Student: The target is restriction endonuclease subunit S from Eubacterium, or possibly one domain of it.

Target sequence: MNYLTELLAFYRWLETREMSPMLQAYWHLLMFFNNKAAVQGEDGRWYWPVHFKVTNGDVSRFLGLSDRFQVNAQRKHLIRHGRIDYTPHVSQHAGNYRIKPFDTGLCEVEVSVMDTGHKRLVWTQGVTREATPAAPFINSINNKTGILYGSVPEAASVSNGFNLLPELTGAEKAAIASLYPWDEVARFNAMWAARERKQLEQQKRDREQQAFFAAGKDKK

Starting minibinder: SDSEDMRQLFNGIKQEVQILAPDSPDLQAQAAQLGREFNAAFDAGDIRRMFQLVIAIPRLFVEAAR

Co-folded model of the target and the binder:
Amino acid sequence: MNYLTELLAFYRWLETREMSPMLQAYWHLLMFFNNKAAVQGEDGRWYWPVHFKVTNGDVSRFLGLSDRFQVNAQRKHLIRHGRIDYTPHVSQHAGNYRIKPFDTGLCEVEVSVMDTGHKRLVWTQGVTREATPAAPFINSINNKTGILYGSVPEAASVSNGFNLLPELTGAEKAAIASLYPWDEVARFNAMWAARERKQLEQQKRDREQQAFFAAGKDKK
Amino acid sequence: SDSEDMRQLFNGIKQEVQILAPDSPDLQAQAAQLGREFNAAFDAGDIRRMFQLVIAIPRLFVEAAR
């Protein structure tokens, strides 16, 4: 499974669907934990497990949800979107997740884990005898012990055109929090929407400034 | 720790964008700015901000590819 390819496919898939920012964050969190749960096969290669465990406590901590029932409700909605499977565990133990990959060429294959010999079901690329070998599966998340071949230095400078969602001020956060004192999911979604609006307003100001300078130039 | 694993995830995604889009200096510059903001969030222990920054790179890549 390739992290960036699945992320790009997820955003392409979202073009035809409505998914709240909280559910998107939940899916990203599961991608993070699935990759973190990567196992090394006896062949020395790293694999994403098909099944992996995440506690409700970890979900709560990363998503900022204090209520177990809100975690359960968001997970149920995410399952309904068809992107994950979930099997609860008995008592307070971690439940079992399976992410449904967008890459239809991925197969569930059993591998023997290095050093233990335990069998694990993992995602692997279905390769025919005639298939050209993919470039080495270089995923910095899966390579926790080494430097990646072909790594490039971070860019020395930033030009412009940076379109990150702008940070909210303390006052902006407080105003939104006052509207949603008990609904942490609605608060999260509203804060995300406010950041998106702030970005659109900045882009509008930038376009108006650019048009102002272009109009001044043409008037001469 | 989970915060450090998030940093490793972010660095891996940033490096992969640089490898896949070597002819896009604007996208690479935006990824570098994300890296600086991520490092600031990491130093502050702001896990939510770190997570939000991790998801921003693929969105920029998709947008730039249109």
């Amino acid at each position: 499974m390739n992290y960036l390819t699945e992320l790009l496919a997820f955003y392409r898939w979202l073009e035809t669907r409505e998914m709240s920012p909280m559910l998107q964050a939940y899916w990203h969190l599961l991608m993070f934990f699935n990759n973190k749960a990567a196992v090394q096969g006896e062949d020395g290669r790293w694999y994403w497990p098909v099944h992996f465990k995440v506690t409700n406590g970890d979900v709560s901590r990363f998503l900022g949800l204090s209520d177990r029932f809100q975690v359960n409700a968001q997970r149920k909605h995410l399952i309904r979107h068809g992107r994950i499977d979930y099997t609860p565990h008995v008592s307070q133990h971690a439940g079992n997740y399976r992410i449904k990959p967008f890459d239809t060429g991925l197969c569930e294959v059993e591998v023997s884990v290095m050093d233990t010999g335990h069998k694990r079901l993992v995602w692997t690329q279905g390769v025919t005898r005639e298939a050209t070998p993919a470039a080495p599966f270089i995923n910095s998340i899966n390579n926790k012990t080494g430097i990646l071949y072909g790594s490039v230095p971070e860019a020395a400078s930033v030009s412009n055109g940076f379109n990150l969602l702008p940070e909210l001020t303390g006052a902006e956060k407080a105003a939104i929090a006052s509207l949603y004192p008990w609904d942490e999911v609605a608060r999260f979604n509203a804060m995300w929407a406010a950041r998106e609006r702030k970005q659109l307003e900045q882009q509008k100001r930038d376009r108006e400034q650019q048009a102002f300078f272009a109009a001044g130039k043409d008037k001469k | 720790s989970d915060s450090e694993d998030m940093r490793q995830l972010f660095n891996g995604i940033k490096q992969e964008v640089q490898i896949l889009a070597p002819d896009s200096p604007d996208l690479q510059a935006q990824a570098a700015q994300l890296g600086r903001e991520f490092n600031a969030a990491f130093d502050a222990g702001d896990i939510r901000r770190m997570f939000q920054l991790v998801i921003a790179i693929p969105r920029l890549f998709v947008e730039a590819a249109r």

Tutor: Every structure and outcome here is computed, and none is measured.

Student: What does Gln30Tyr/Arg66Gln do to the binder?

Tutor: It is predicted to impair binding. Originally, Gln30 rests on the target's Phe162, and Arg66 forms a salt bridge with its Glu15. Neutral glutamine cannot keep that charge pairing, which may matter, but the mutant has no reliable pose and either mutation could be responsible.

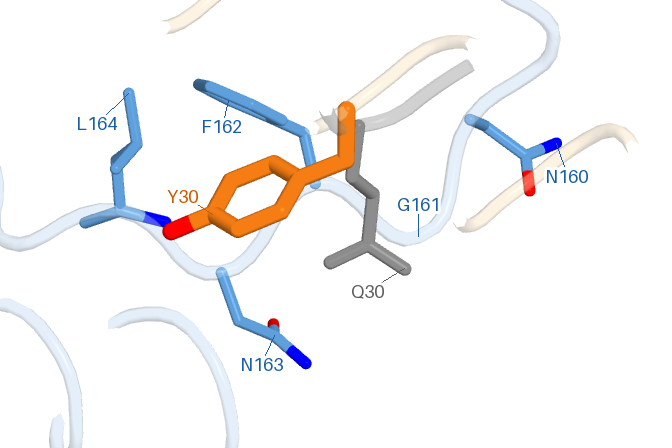
Gln30Tyr overlaid on the earlier pose near Phe162 and Leu164, with the old side chain gray, the new one orange and target residues blue. Throughout, dashed lines are the polar contacts of just the one model drawn; the text counts only contacts that most of the models share.

Student: What about Met6Phe/Gln33Ala?

Tutor: Predicted binding is reduced. Met6 lies against the target's Phe32 and Phe62, and Gln33 against its Phe162. A rigid ring may fit poorly where methionine bends, and alanine has less reach, but the mutant's placement is too uncertain to check either idea.

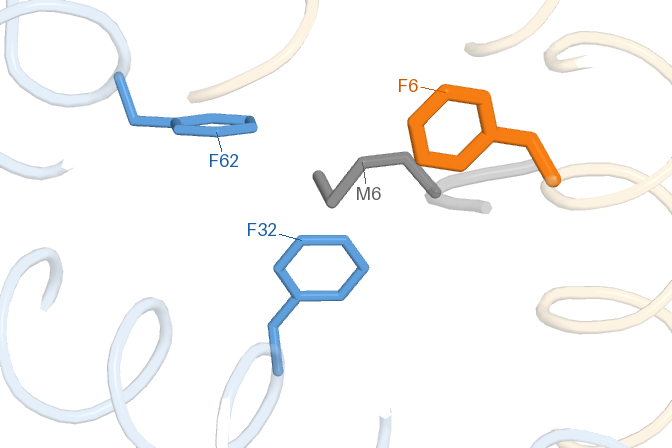
Met6Phe overlaid on the earlier pose, with the target's Phe32 and Phe62.

Student: And Ala32Ser/Leu53Met?

Tutor: This pair is predicted to impair binding too. In the starting design, Ala32 touches the target's Glu154, while Leu53 grazes its Leu164. No trustworthy pose emerges, and those contacts offer no clear explanation.

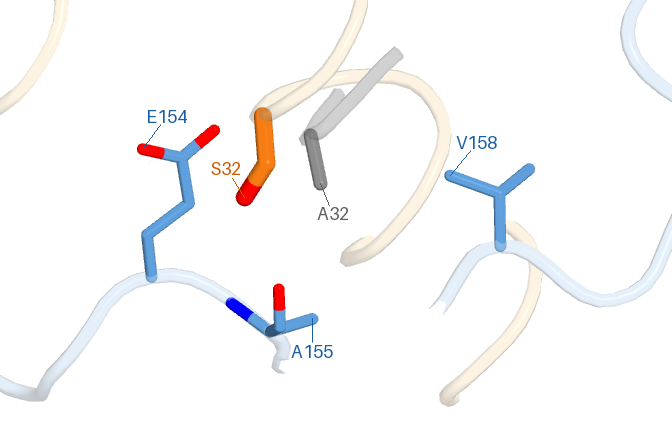
Ala32Ser overlaid on the earlier pose, near the target's Glu154 and Val158.

Student: How does Leu60Val fare?

Tutor: Predicted binding drops. Leu60, in the binder's third helix, has no stable target contact, and the mutant's pose is uncertain. Valine is smaller and less suited to helices, so the cost may lie in the binder's own fold.

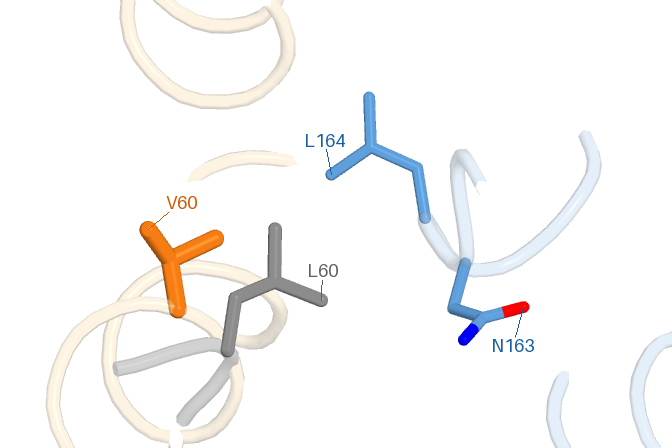
Leu60Val overlaid on the earlier pose, near the target's Asn163 and Leu164.

Student: What happens with Gln28Phe?

Tutor: It is predicted to impair binding, so the starting sequence remains the best design so far. Gln28, in the second helix, makes no consistent target contact, and the mutant cannot be placed reliably. The contacts leave this unexplained.

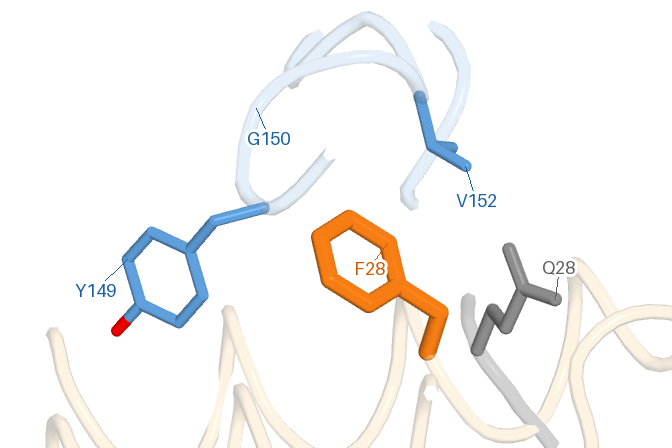
Gln28Phe with the target's Tyr149, Gly150 and Val152.

Student: And Ala64Ser?

Tutor: Predicted binding is greatly improved, and this becomes the best design so far. Neither side chain holds a steady target contact from this third-helix position. The binder shifts, with Ile55 leaving the target's Trp192 and Pro58 leaving its Tyr11. The added hydroxyl may act indirectly, but the contacts do not account for the gain.

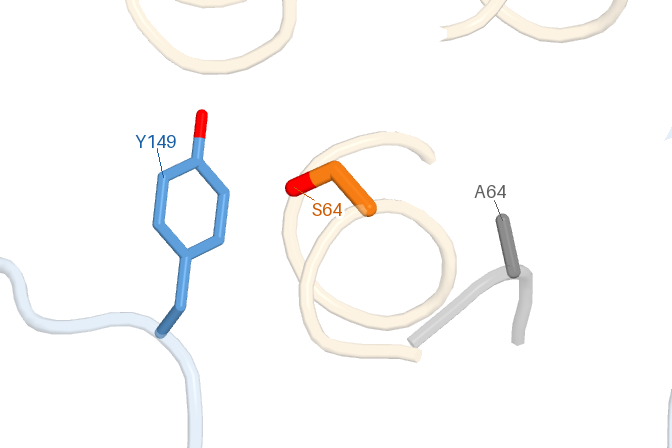
Ala64Ser near the target's Tyr149, with the old binder overlaid on the new pose.

Student: What does Gln30Arg do on that background?

Tutor: It is predicted to impair binding severely. Gln30 has no regular target partner in the shifted pose, and the mutant lacks a dependable pose. Both tyrosine and arginine here accompany losses, so larger side chains may be unwelcome, though tyrosine comes with a second mutation.

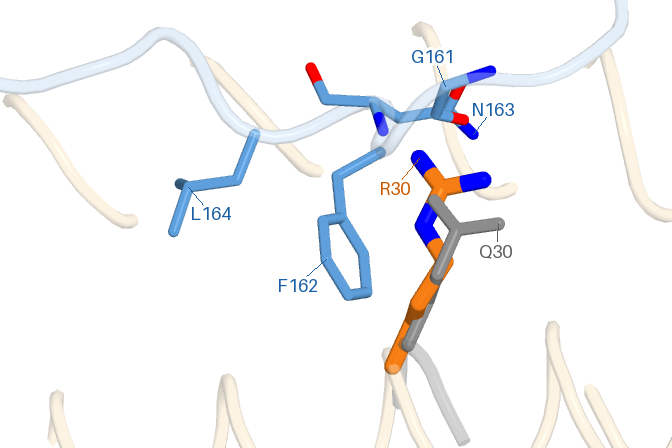
Gln30Arg overlaid on the earlier pose, near the target's Phe162 and Leu164.

Student: What about Met6Leu?

Tutor: Predicted binding is sharply reduced. Met6 still sits against the target's Phe32 and Phe62, while the leucine mutant finds no convincing placement. As with phenylalanine, being hydrophobic seems insufficient: methionine's flexible, unbranched chain may fit these rings better.

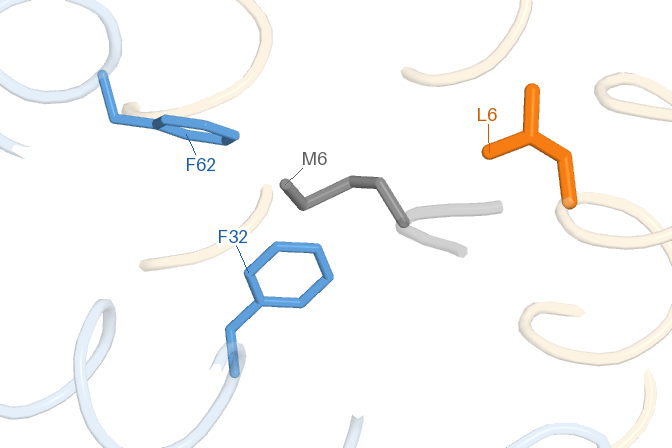
Met6Leu overlaid on the earlier pose, with the target's Phe32 and Phe62.

Student: And Ala56Lys?

Tutor: It is predicted to impair binding greatly. Ala56, in the third helix, has no persistent target contact, and the mutant's pose is unreliable. Lysine might bring its positive charge too close to the target's Arg195.

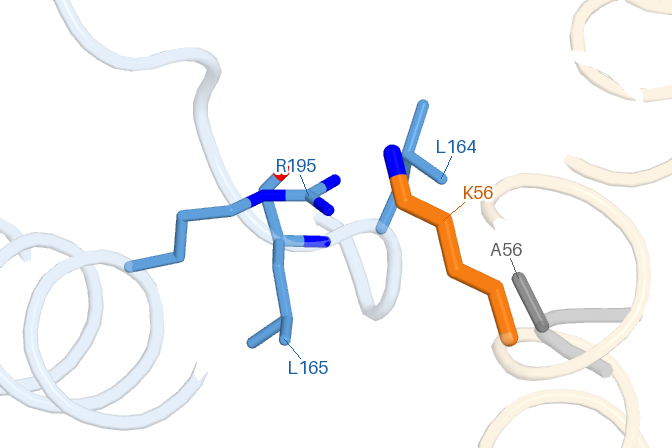
Ala56Lys overlaid on the earlier pose, near the target's Leu164 and Arg195.

Student: How does Glu37Thr fare?

Tutor: Predicted binding is reduced, so only Ala64Ser is carried forward. Neither residue steadily touches the target. The pose moves, bringing the binder's Arg48 onto the target's Phe62 and Pro58 back onto its Tyr11, but those gains do not explain a loss. Threonine may weaken the second helix.

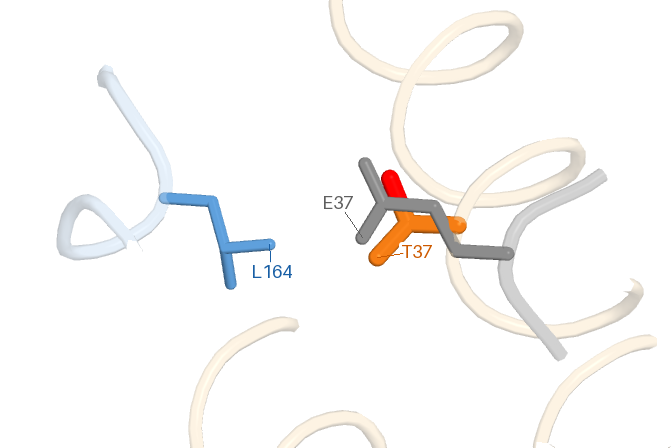
Glu37Thr with the target's Leu164.

Student: What does Arg48Pro do?

Tutor: It is predicted to improve binding and joins Ala64Ser in the best design so far. Proline keeps arginine's contact with the target's Gly64 as the binder resettles. The binder's Phe51 trades the target's Ala25 for Phe32, Ile55 reaches Phe162, and Pro58 reaches Leu4, while Phe61 leaves Leu8. Proline may suit this spot near the start of the third helix, and it removes a positive charge near the target's Arg61.

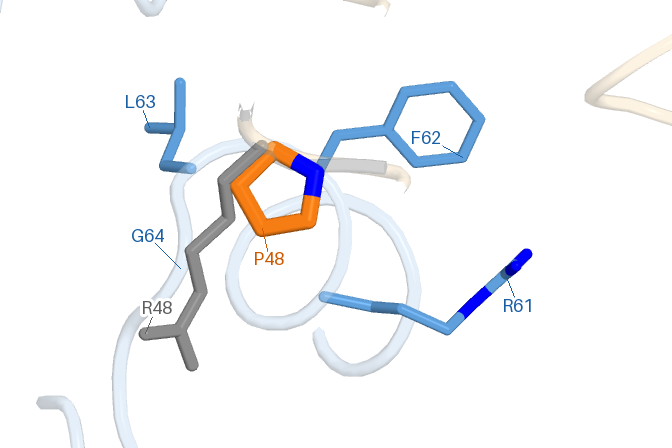
Arg48Pro with the target's Arg61, Phe62, Leu63 and Gly64.

Student: And Ser24Asn/Ala56Glu?

Tutor: Predicted binding is improved, and both mutations are kept. Loop position 24 has no steady target contact before or after. Ala56, by now touching the target's Asn163, becomes a glutamate that forms a salt bridge with its Arg195. The pose shifts too: the binder's Ile55 moves from the target's Phe162 to Trp192, Gln30 meets Leu164, and Glu16 gains Leu4 as Pro58 loses it. Given the lysine result, a preference for negative charge at 56 is plausible, though this pair does not isolate it.

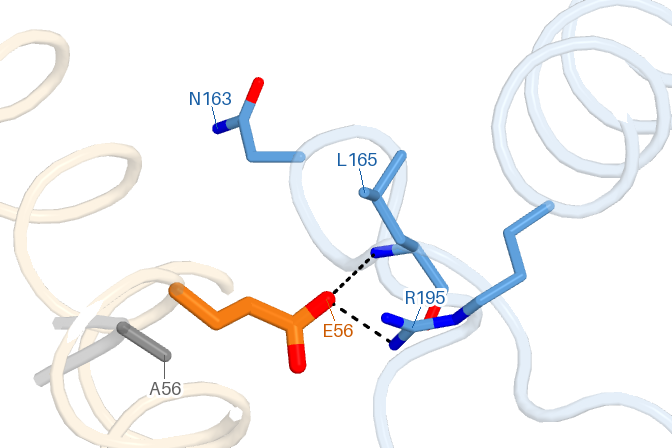
Ala56Glu with the target's Asn163, Leu165 and Arg195.

Student: What about Leu27Tyr/Pro58Ser?

Tutor: This is predicted to improve binding and becomes the best design so far. Leu27 brushes the target's Asn163, whereas Tyr27 has no stable partner. Ser58 retains proline's contact with the target's Leu7 but not His28. In the shifted pose, the binder's Glu16 forms a salt bridge with Arg195, Ile19 meets Glu167, and Leu20 meets Phe188. Its Gln30 and Leu34 release Leu164, and Ile55 releases Trp192. Removing a mid-helix proline may relax the third helix, but neither mutation can take sole credit.

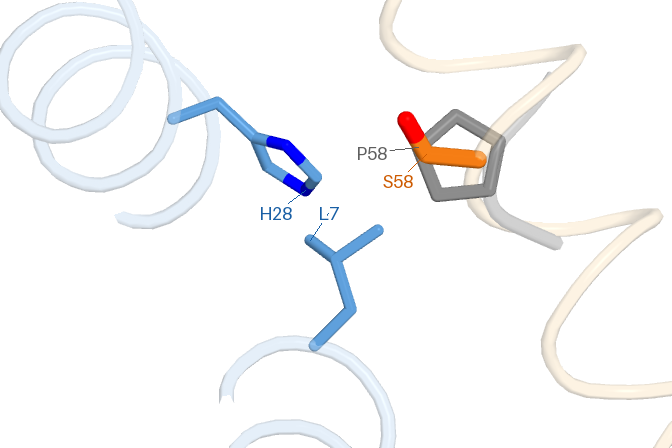
Pro58Ser with the target's Leu7 and His28, the old binder overlaid on the new pose.

Student: And Leu9Pro/Glu16Leu?

Tutor: Predicted binding falls steeply. Leu9 nestles against the target's Tyr3, Phe32 and Phe137, of which proline keeps only Phe32. Leu16 still touches the target's Leu4 but cannot replace glutamate's salt bridge with Arg195. The binder's Asp5 also loses its contact with Phe32, and Ala65 its backbone hydrogen bond to Arg187. A distorted first helix and the lost charge pair could both contribute.

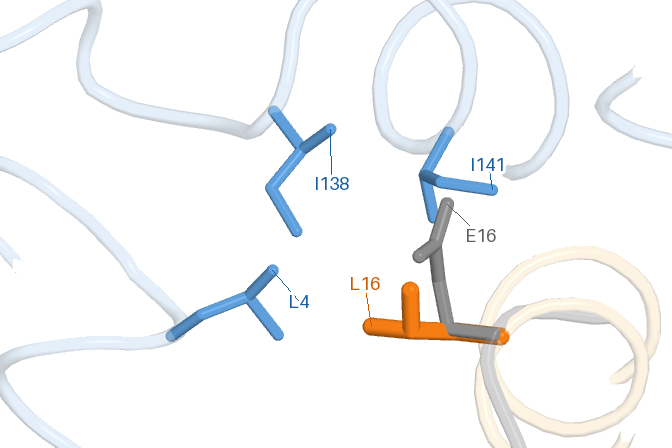
Glu16Leu with the target's Leu4, Ile138 and Ile141, the old binder overlaid on the new pose.

Student: What does Gln15Met/Pro48Gly do?

Tutor: Predicted binding is essentially unchanged, so neither mutation is kept. Gln15 skims the target's Leu164, whereas Met15 rests on its Asn163. Gly48 gives up the target's Gly64 and only grazes Arg61 and Phe62. The binder's Gln8 gains Phe162, while Asp5 stops packing against Lys36 and Phe51 leaves Phe32. These gains and losses may cancel.

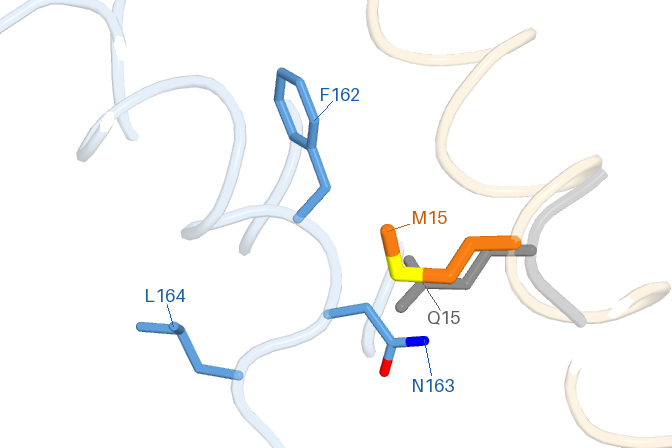
Gln15Met with the target's Phe162, Asn163 and Leu164.

Student: Which design is best overall?

Tutor: The one carrying Ser24Asn/Leu27Tyr/Arg48Pro/Ala56Glu/Pro58Ser/Ala64Ser. Its predicted binding is greatly improved over the start, and its interface is modelled with confidence.

Final sequence: SDSEDMRQLFNGIKQEVQILAPDNPDYQAQAAQLGREFNAAFDAGDIPRMFQLVIEISRLFVESAR

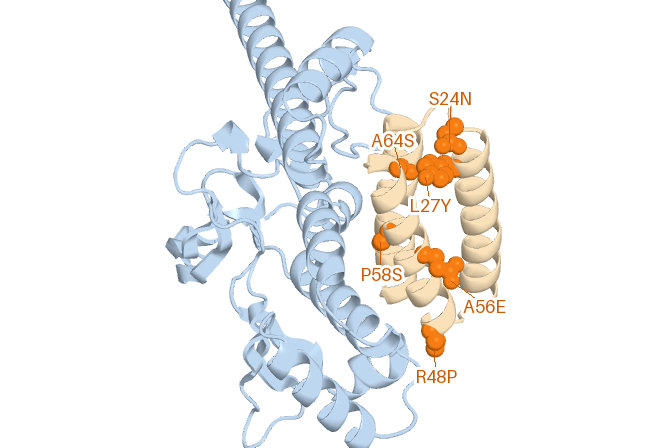
The final complex, with the target pale blue, the binder pale orange and side chains that differ from the start as orange spheres.

Student: So what does this target want from a binder?

Tutor: The predictions favor hydrophobic contacts from the binder's first and third helices. Its Met6, Leu9 and Phe51 gather around the target's Phe32, with Met6, Ile47 and Phe51 covering Phe62. Its Ile55 meets the target's Ala25 and His28, while Phe61 and Val62 cover Leu7 and Leu8.

Complementary polar groups complete the modelled interface. The binder's Asp2 pairs with the target's Lys36 and Arg61, Asp5 with Lys36, Glu16 with Arg195, and Arg66 with Glu15. Its Arg59 hydrogen-bonds to the target's Tyr11 and Gln24. Many of these positions are never varied, so their roles rest on the modelled structure.

The predictions also favor serine at binder position 64, proline over arginine at 48 and, less certainly, serine at 58 and glutamate at 56, whose salt bridge is absent from the final pose. They argue against replacing Met6 and against arginine at 30, lysine at 56, phenylalanine at 28, threonine at 37, valine at 60, and proline at 9 combined with leucine at 16. Even positions without steady target contacts can change predicted binding greatly.